# Tuning an antibody against a bacterial SCP2 domain protein

The target is an SCP2 domain-containing protein from Bacillaceae, and the binder is an antibody Fv. The site spans helices, strands and loops, mixing hydrophobic side chains with charged ones.

Target sequence: MNVTLLQNGTRLNIARGYLSMVAVDNFLKRINHQPVVRILVPNEPVTVLIRNRKDACYLIFSKDKVEFIKEYNGEIDCELSGEEKMIQSILDGKIRLQEAIKLRHVQIECNYRTMLLLESFFWLQRVEG

Starting antibody: VH: QVQLVQSGAEVKKPGSSVKVSCKASGGSSDSFTLSWVRQAPGQGLEWMGSINRVLGVANYAQKFQGRVTITADESTSTAYMELSSLRSEDTAVYYCARNYNRRTDHWGQGTLVTVSS VL: DIQMTQSPSSVSASVGDRVTITCRASQGIGFFLNWYQQKPGKAPKLLIYAASKLQSGVPSRFSGSGSGTDFTLTISSLQPEDFATYYCQQKGITSTFGQGTKVEIK

A model of the two together, with the target as the first chain:
Amino acid sequence: MNVTLLQNGTRLNIARGYLSMVAVDNFLKRINHQPVVRILVPNEPVTVLIRNRKDACYLIFSKDKVEFIKEYNGEIDCELSGEEKMIQSILDGKIRLQEAIKLRHVQIECNYRTMLLLESFFWLQRVEG
Amino acid sequence: QVQLVQSGAEVKKPGSSVKVSCKASGGSSDSFTLSWVRQAPGQGLEWMGSINRVLGVANYAQKFQGRVTITADESTSTAYMELSSLRSEDTAVYYCARNYNRRTDHWGQGTLVTVSS
Amino acid sequence: DIQMTQSPSSVSASVGDRVTITCRASQGIGFFLNWYQQKPGKAPKLLIYAASKLQSGVPSRFSGSGSGTDFTLTISSLQPEDFATYYCQQKGITSTFGQGTKVEIK
């Protein structure tokens, strides 16, 4: 369920805890308009757990769509941990995933080929480029 | 098959350091994360930290932060764990272990480190 | 750091008995829990990953269940070779093991 609530003057995208719903919506719009990303997705979905100390969400790359969900109880391919601003910079293609890891802005657990695939997914979302 | 071969047993004095090596061989997925886990005599398993061998980035358990350094040399497919300021309670078998997709599926043979005066 | 608490610390059981070992995490860990078997003088062996998935080559008498904070390893019919110590592990970017459960065959 996508929880994007406009309040009595208050946005509730922060109320989902970790990532803002506006940033998620913008990322999803960009990536779902990139058919080359879906061509690169393997037959099985690629699932990324994105978390900080207290909150988590899941980014799922499938042949037919890319989505963010809050609850997921299946296997994951990658765990990516970091603060919201740095995760957003990765999603926006403002920093390469490997660079963010080397600079210790984020932490990751996955095999190398999955990391390279995810970097391609995130980097191809660059605005202007 | 992936194999992990560790350096031999060591006897150390309190206050010194030890560096244990772990050489990985086999398997085309050598870009995995390698962990170090220790076990004191008669005690349970204790995770110390891990390293992404391709990027050279390590993560540590809070208990060992500041005393343990985990490194890797890709040219020799060897990882290292160095524990400093040794105490008698650091006497343990030290294992390296391969992590892949959230599981630790291959373990080295273990290295006994004995800390005594 | 996440704390992992196993129960019981030890169990004495006969061949053929059903043995249940529990593991509780200090905070939610989803399904990211593994179970290991360790025999004296040997490195641990992976039994169960992702809470409930059986590692290749592990007998089907071993099963795992649970999610969130509460997890269970079950040996449906204990065999003589199952004498060992069992550990749970939460596994992510960092990791924590439970303190272990020793299973003794009467």

Antibody residues carry H: or L: for the heavy or light chain, target residues have no prefix, and numbering runs sequentially along each chain. All structures and binding changes here are computed predictions, not measurements.

## 1. H:Val57 to Tyr

H:Val57 to Tyr is worth a look, because it greatly impairs predicted binding. The valine, in CDR-H2, rests against Ile101 in a target helix. With tyrosine, the antibody cannot be placed reliably, so its new contacts are unknown. The ring may be too large for this space.

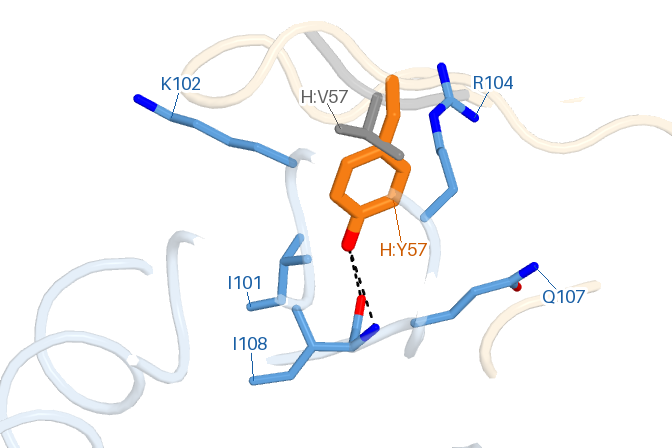
H:Val57 to Tyr near Ile101, Lys102 and Arg104, with the old side chain gray, the new one orange and target residues blue. Only one of the repeated predictions is pictured each time, with dashes for its possible hydrogen bonds; a bond that most other predictions lack is treated as absent in the text.

## 2. H:Ser31 to Asp and H:Leu55 to Phe

With H:Ser31 to Asp and H:Leu55 to Phe, the modelled interaction is essentially unaffected. Phenylalanine keeps leucine's contacts with Ile101, Lys102 and Met115 and adds Gln98, while aspartate loses serine's faint touch on Tyr112. Nearby, H:Phe32 gains Cys110 and H:Val57 loses Ile101. These shifts may cancel out, and neither mutation is kept.

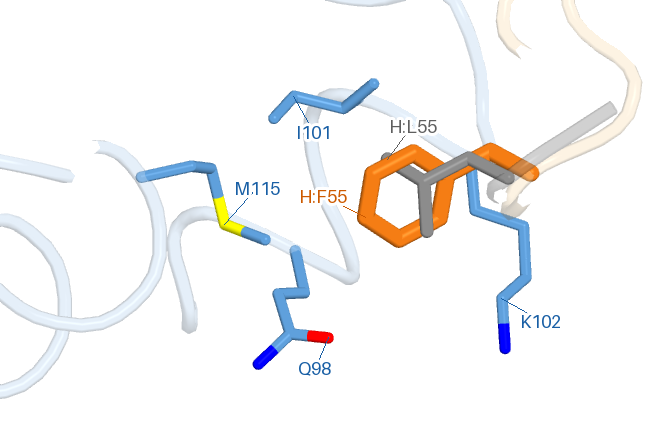
H:Leu55 to Phe among Gln98, Ile101, Lys102 and Met115.

## 3. H:Leu55 to Lys

The H:Leu55 to Lys mutant falls far short of the best design so far in predicted binding. Leucine lies against Ile101, Lys102 and Met115, whereas lysine yields no dependable complex. A positive charge probably fits badly among two hydrophobic side chains and another lysine.

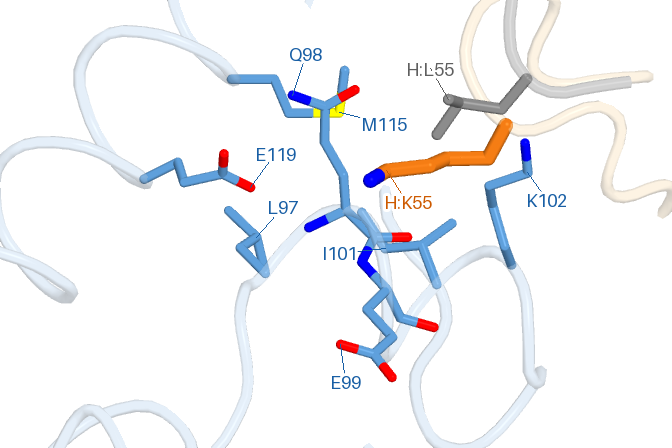
H:Leu55 to Lys, laid onto the earlier design's pose, near Ile101, Lys102 and Met115.

## 4. H:Val57 to Asp

H:Val57 to Asp deserves attention, because it sharply weakens computed binding. Valine's contact with Ile101 gives way to an uncertain placement of the antibody. Aspartate is similar in size to valine, so the likely cost is pulling a charge out of water against a nonpolar neighbour.

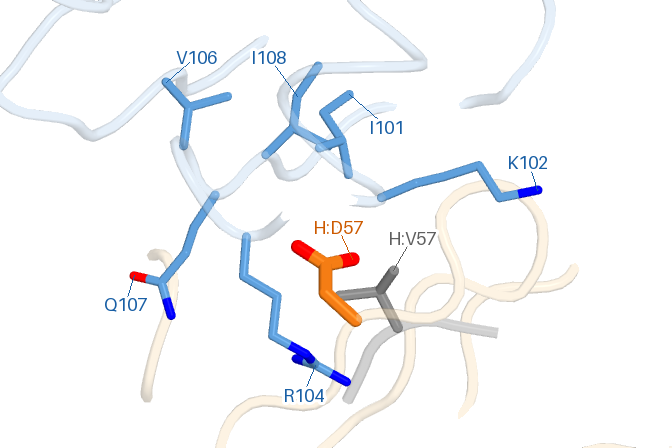
H:Val57 to Asp, overlaid on the earlier design's pose, near Ile101, Lys102 and Arg104.

## 5. L:Gly28 to Ser and L:Gly92 to Thr

With L:Gly28 to Ser and L:Gly92 to Thr, interaction with the target is predicted to be disfavoured. The first position grazes Arg51 before and after, and the second shifts from brushing Glu79 and Glu109 to brushing Arg51 and Glu79. L:Tyr49 even gains a hydrogen bond to Glu75, so the contacts do not explain the loss. One of the loops may need glycine's backbone freedom.

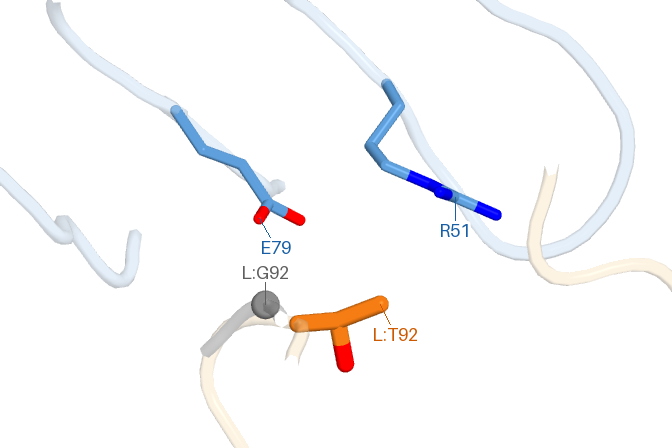
L:Gly92 to Thr beside Arg51 and Glu79.

## 6. H:Tyr100 to Ala

The H:Tyr100 to Ala mutant underperforms the best design so far in modelled binding. The tyrosine, in CDR-H3, only skims Asn111, and alanine makes no lasting contact, although H:Phe32 picks up Cys110. So little contact is lost that the larger side chain may matter mainly for supporting the loop.

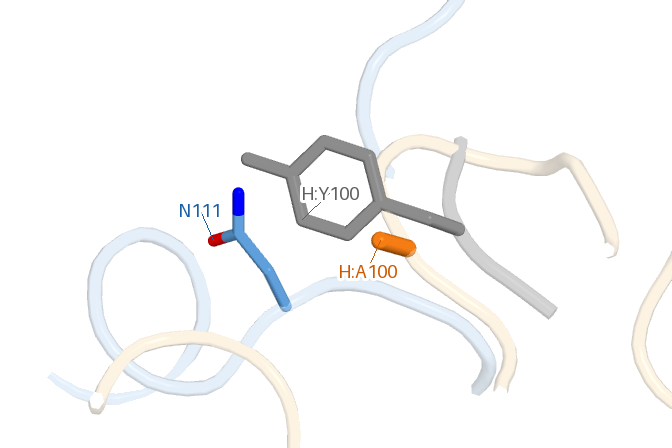
H:Tyr100 to Ala beside Asn111.

## 7. H:Leu55 to Ser

H:Leu55 to Ser is instructive, because it severely impairs predicted binding. No trustworthy arrangement of the complex emerges. Serine is probably too short and polar to cover Ile101, Lys102 and Met115 as leucine does. Together with the lysine and phenylalanine mutants, this suggests a need for hydrophobic bulk.

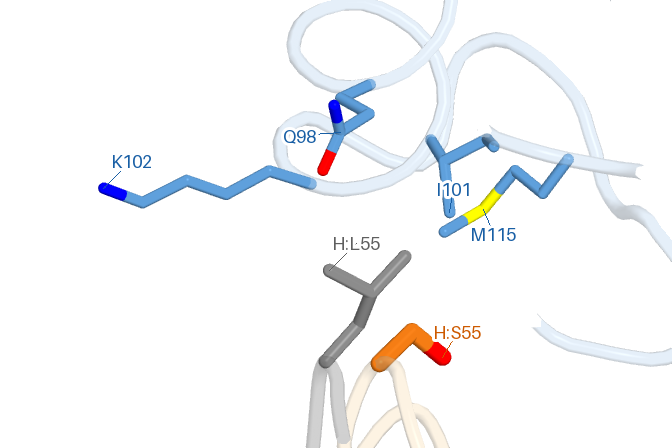
H:Leu55 to Ser with Gln98, Ile101, Lys102 and Met115.

## 8. H:Arg102 to Trp and L:Gly92 to Arg

With H:Arg102 to Trp and L:Gly92 to Arg, binding is expected to be strongly disfavoured. H:Arg102 lies against Ile76, Cys78 and Glu109 and hydrogen bonds to the Glu109 backbone, while L:Gly92 hardly reaches the target. The mutant has no reliable placement. Tryptophan may suit this acidic area poorly, or the new arginine may crowd it, and the two effects cannot be separated.

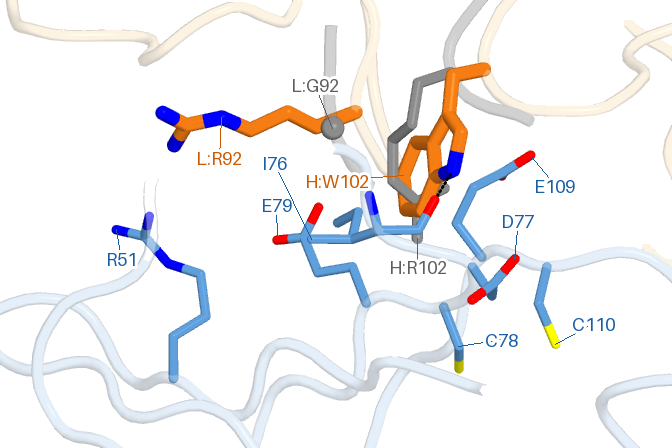
H:Arg102 to Trp and L:Gly92 to Arg near Ile76, Cys78, Glu79 and Glu109.

## 9. H:Val57 to Glu and L:Gly28 to Tyr

The mutant combining H:Val57 to Glu and L:Gly28 to Tyr trails the best design so far by a wide margin in computed binding. The original residues contact Ile101 and, faintly, Arg51, respectively, but the new complex is too uncertain to read. The aspartate result casts suspicion on glutamate, though tyrosine may contribute. The starting antibody remains the best design so far.

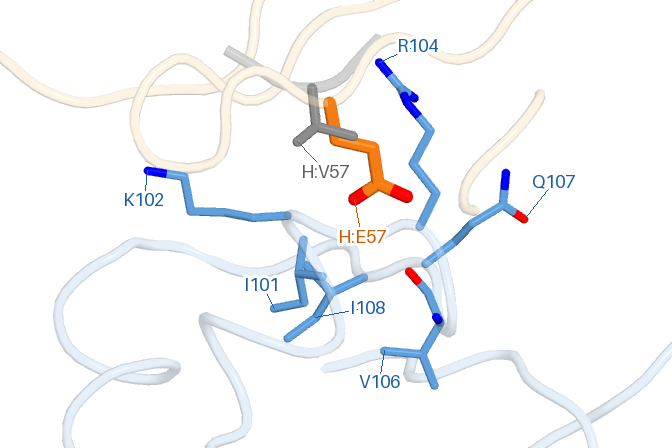
H:Val57 to Glu, laid onto the earlier design's pose, near Ile101, Lys102 and Arg104.

## 10. H:Thr33 to Ile and L:Phe31 to Leu

The pairing of H:Thr33 to Ile and L:Phe31 to Leu is worth a look, because it greatly improves predicted binding. Isoleucine trades threonine's hydrogen bond to Glu109 for packing against it, and leucine meets Gly74 where phenylalanine met Asn73. L:Lys53 loses its packing against Glu75.

Meanwhile, H:Asp30 settles against Asn111 and forms hydrogen bonds with the Tyr112 backbone. A better seated CDR-H1 could explain the gain, but neither mutation can be credited alone. Both are carried forward.

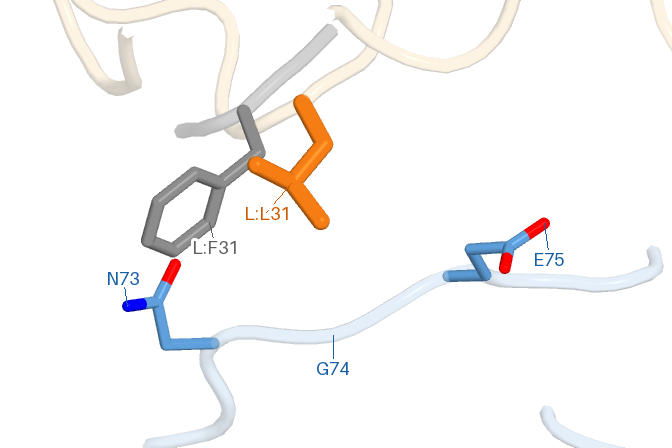
L:Phe31 to Leu beside Asn73, Gly74 and Glu75.

## 11. H:Phe32 to Leu

With H:Phe32 to Leu, the modelled interaction is favoured further. Leucine keeps the ring's contacts with Asn111, Tyr112 and Met115 and adds Cys110, while H:Ile33 loses its packing against Glu109. A smaller hydrophobic side chain may nestle more easily where the target's loop meets a helix. This mutation is also kept.

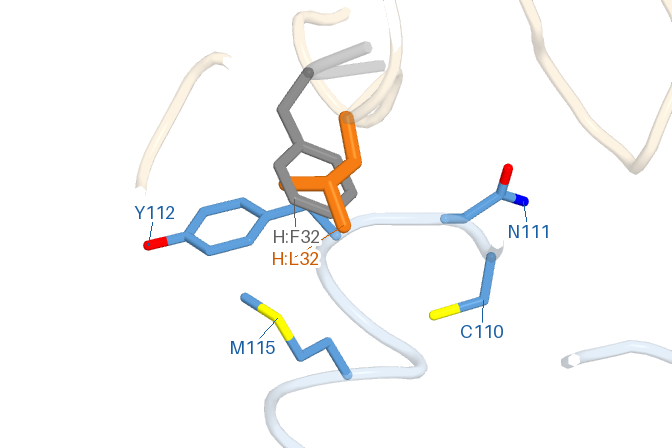
H:Phe32 to Leu among Cys110, Asn111, Tyr112 and Met115.

## 12. L:Lys91 to Leu

The L:Lys91 to Leu mutant roughly parallels the best design so far in predicted binding. Lysine's salt bridge to Glu109 disappears, and leucine finds no steady partner. However, H:Ile33 and L:Ile93 both gain packing against Glu109, which may compensate. The lysine stays.

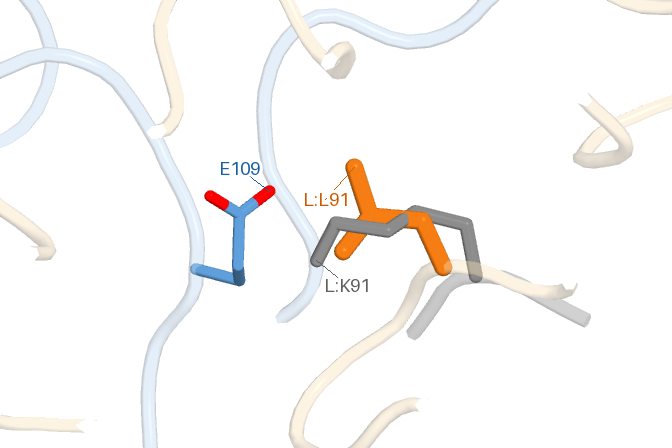
L:Lys91 to Leu beside Glu109.

## 13. H:Tyr100 to Met

H:Tyr100 to Met deserves attention, because it hardly moves computed binding. Tyrosine by now rests against Asn111, which methionine only grazes, but H:Asp30 gains a hydrogen bond to that residue. Given alanine's loss in the starting antibody, size may matter more here than aromaticity. The tyrosine is retained.

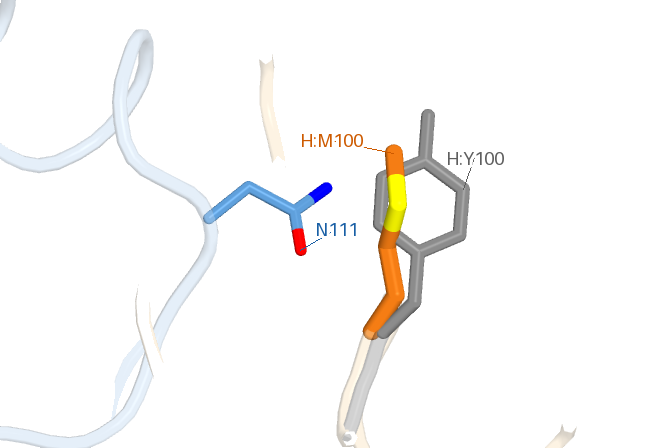
H:Tyr100 to Met beside Asn111.

## 14. H:Leu55 to Ile

With H:Leu55 to Ile, binding is expected to be largely unaffected. Leucine now contacts Gln98, Ile101 and Met115, and isoleucine keeps these and adds Lys102. The patch appears to accept several hydrophobic shapes. The mutation is not kept.

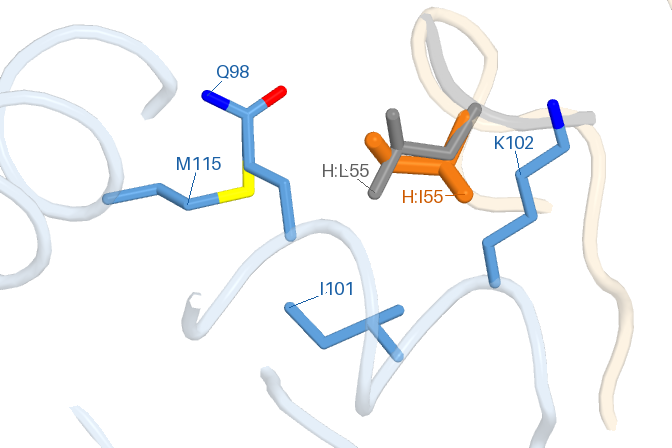
H:Leu55 to Ile among Gln98, Ile101, Lys102 and Met115.

## The final design and what the target wants

The best design overall carries H:Phe32 to Leu, H:Thr33 to Ile and L:Phe31 to Leu. Its predicted binding is far better than the starting antibody's, and its interface is modelled with confidence.

Final antibody: VH: QVQLVQSGAEVKKPGSSVKVSCKASGGSSDSLILSWVRQAPGQGLEWMGSINRVLGVANYAQKFQGRVTITADESTSTAYMELSSLRSEDTAVYYCARNYNRRTDHWGQGTLVTVSS VL: DIQMTQSPSSVSASVGDRVTITCRASQGIGLFLNWYQQKPGKAPKLLIYAASKLQSGVPSRFSGSGSGTDFTLTISSLQPEDFATYYCQQKGITSTFGQGTKVEIK

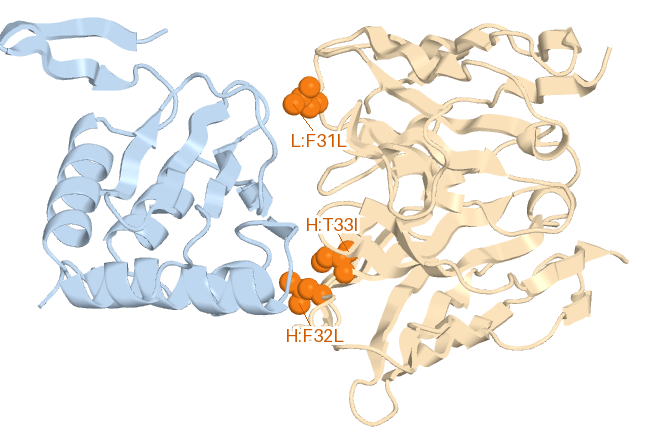
The whole final complex, with the target pale blue, the antibody pale orange and the side chains that differ from the start as orange spheres.

The predictions favour hydrophobic side chains against the target's helices: leucine or a similarly bulky residue at H:55 over Ile101 and Met115, compact H:Val57, now beside Lys102 and Arg104, and H:Leu32 against Cys110 to Tyr112. They also favour H:Ile33 and L:Leu31, tested only as a pair.

Polar contacts surround this patch in the modelled complex. H:Asp30 bonds to the Tyr112 and Arg113 backbone and pairs with the charge of Arg113, while H:Asn59 and H:Asn101 hydrogen bond to Gln107 and Asn111, respectively. On the acidic side, H:Arg102 forms salt bridges with Glu79 and Glu109, and L:Lys53 with Glu75, whereas the bridge from L:Lys91 appears dispensable. L:Phe32 and L:Ile93 add packing along the strands.

The predictions argue against lysine or serine at H:55, acidic residues or tyrosine at H:57, and alanine at H:100. Replacing H:Arg102, L:Gly28 or L:Gly92 also looks risky, although that evidence comes only from double mutants.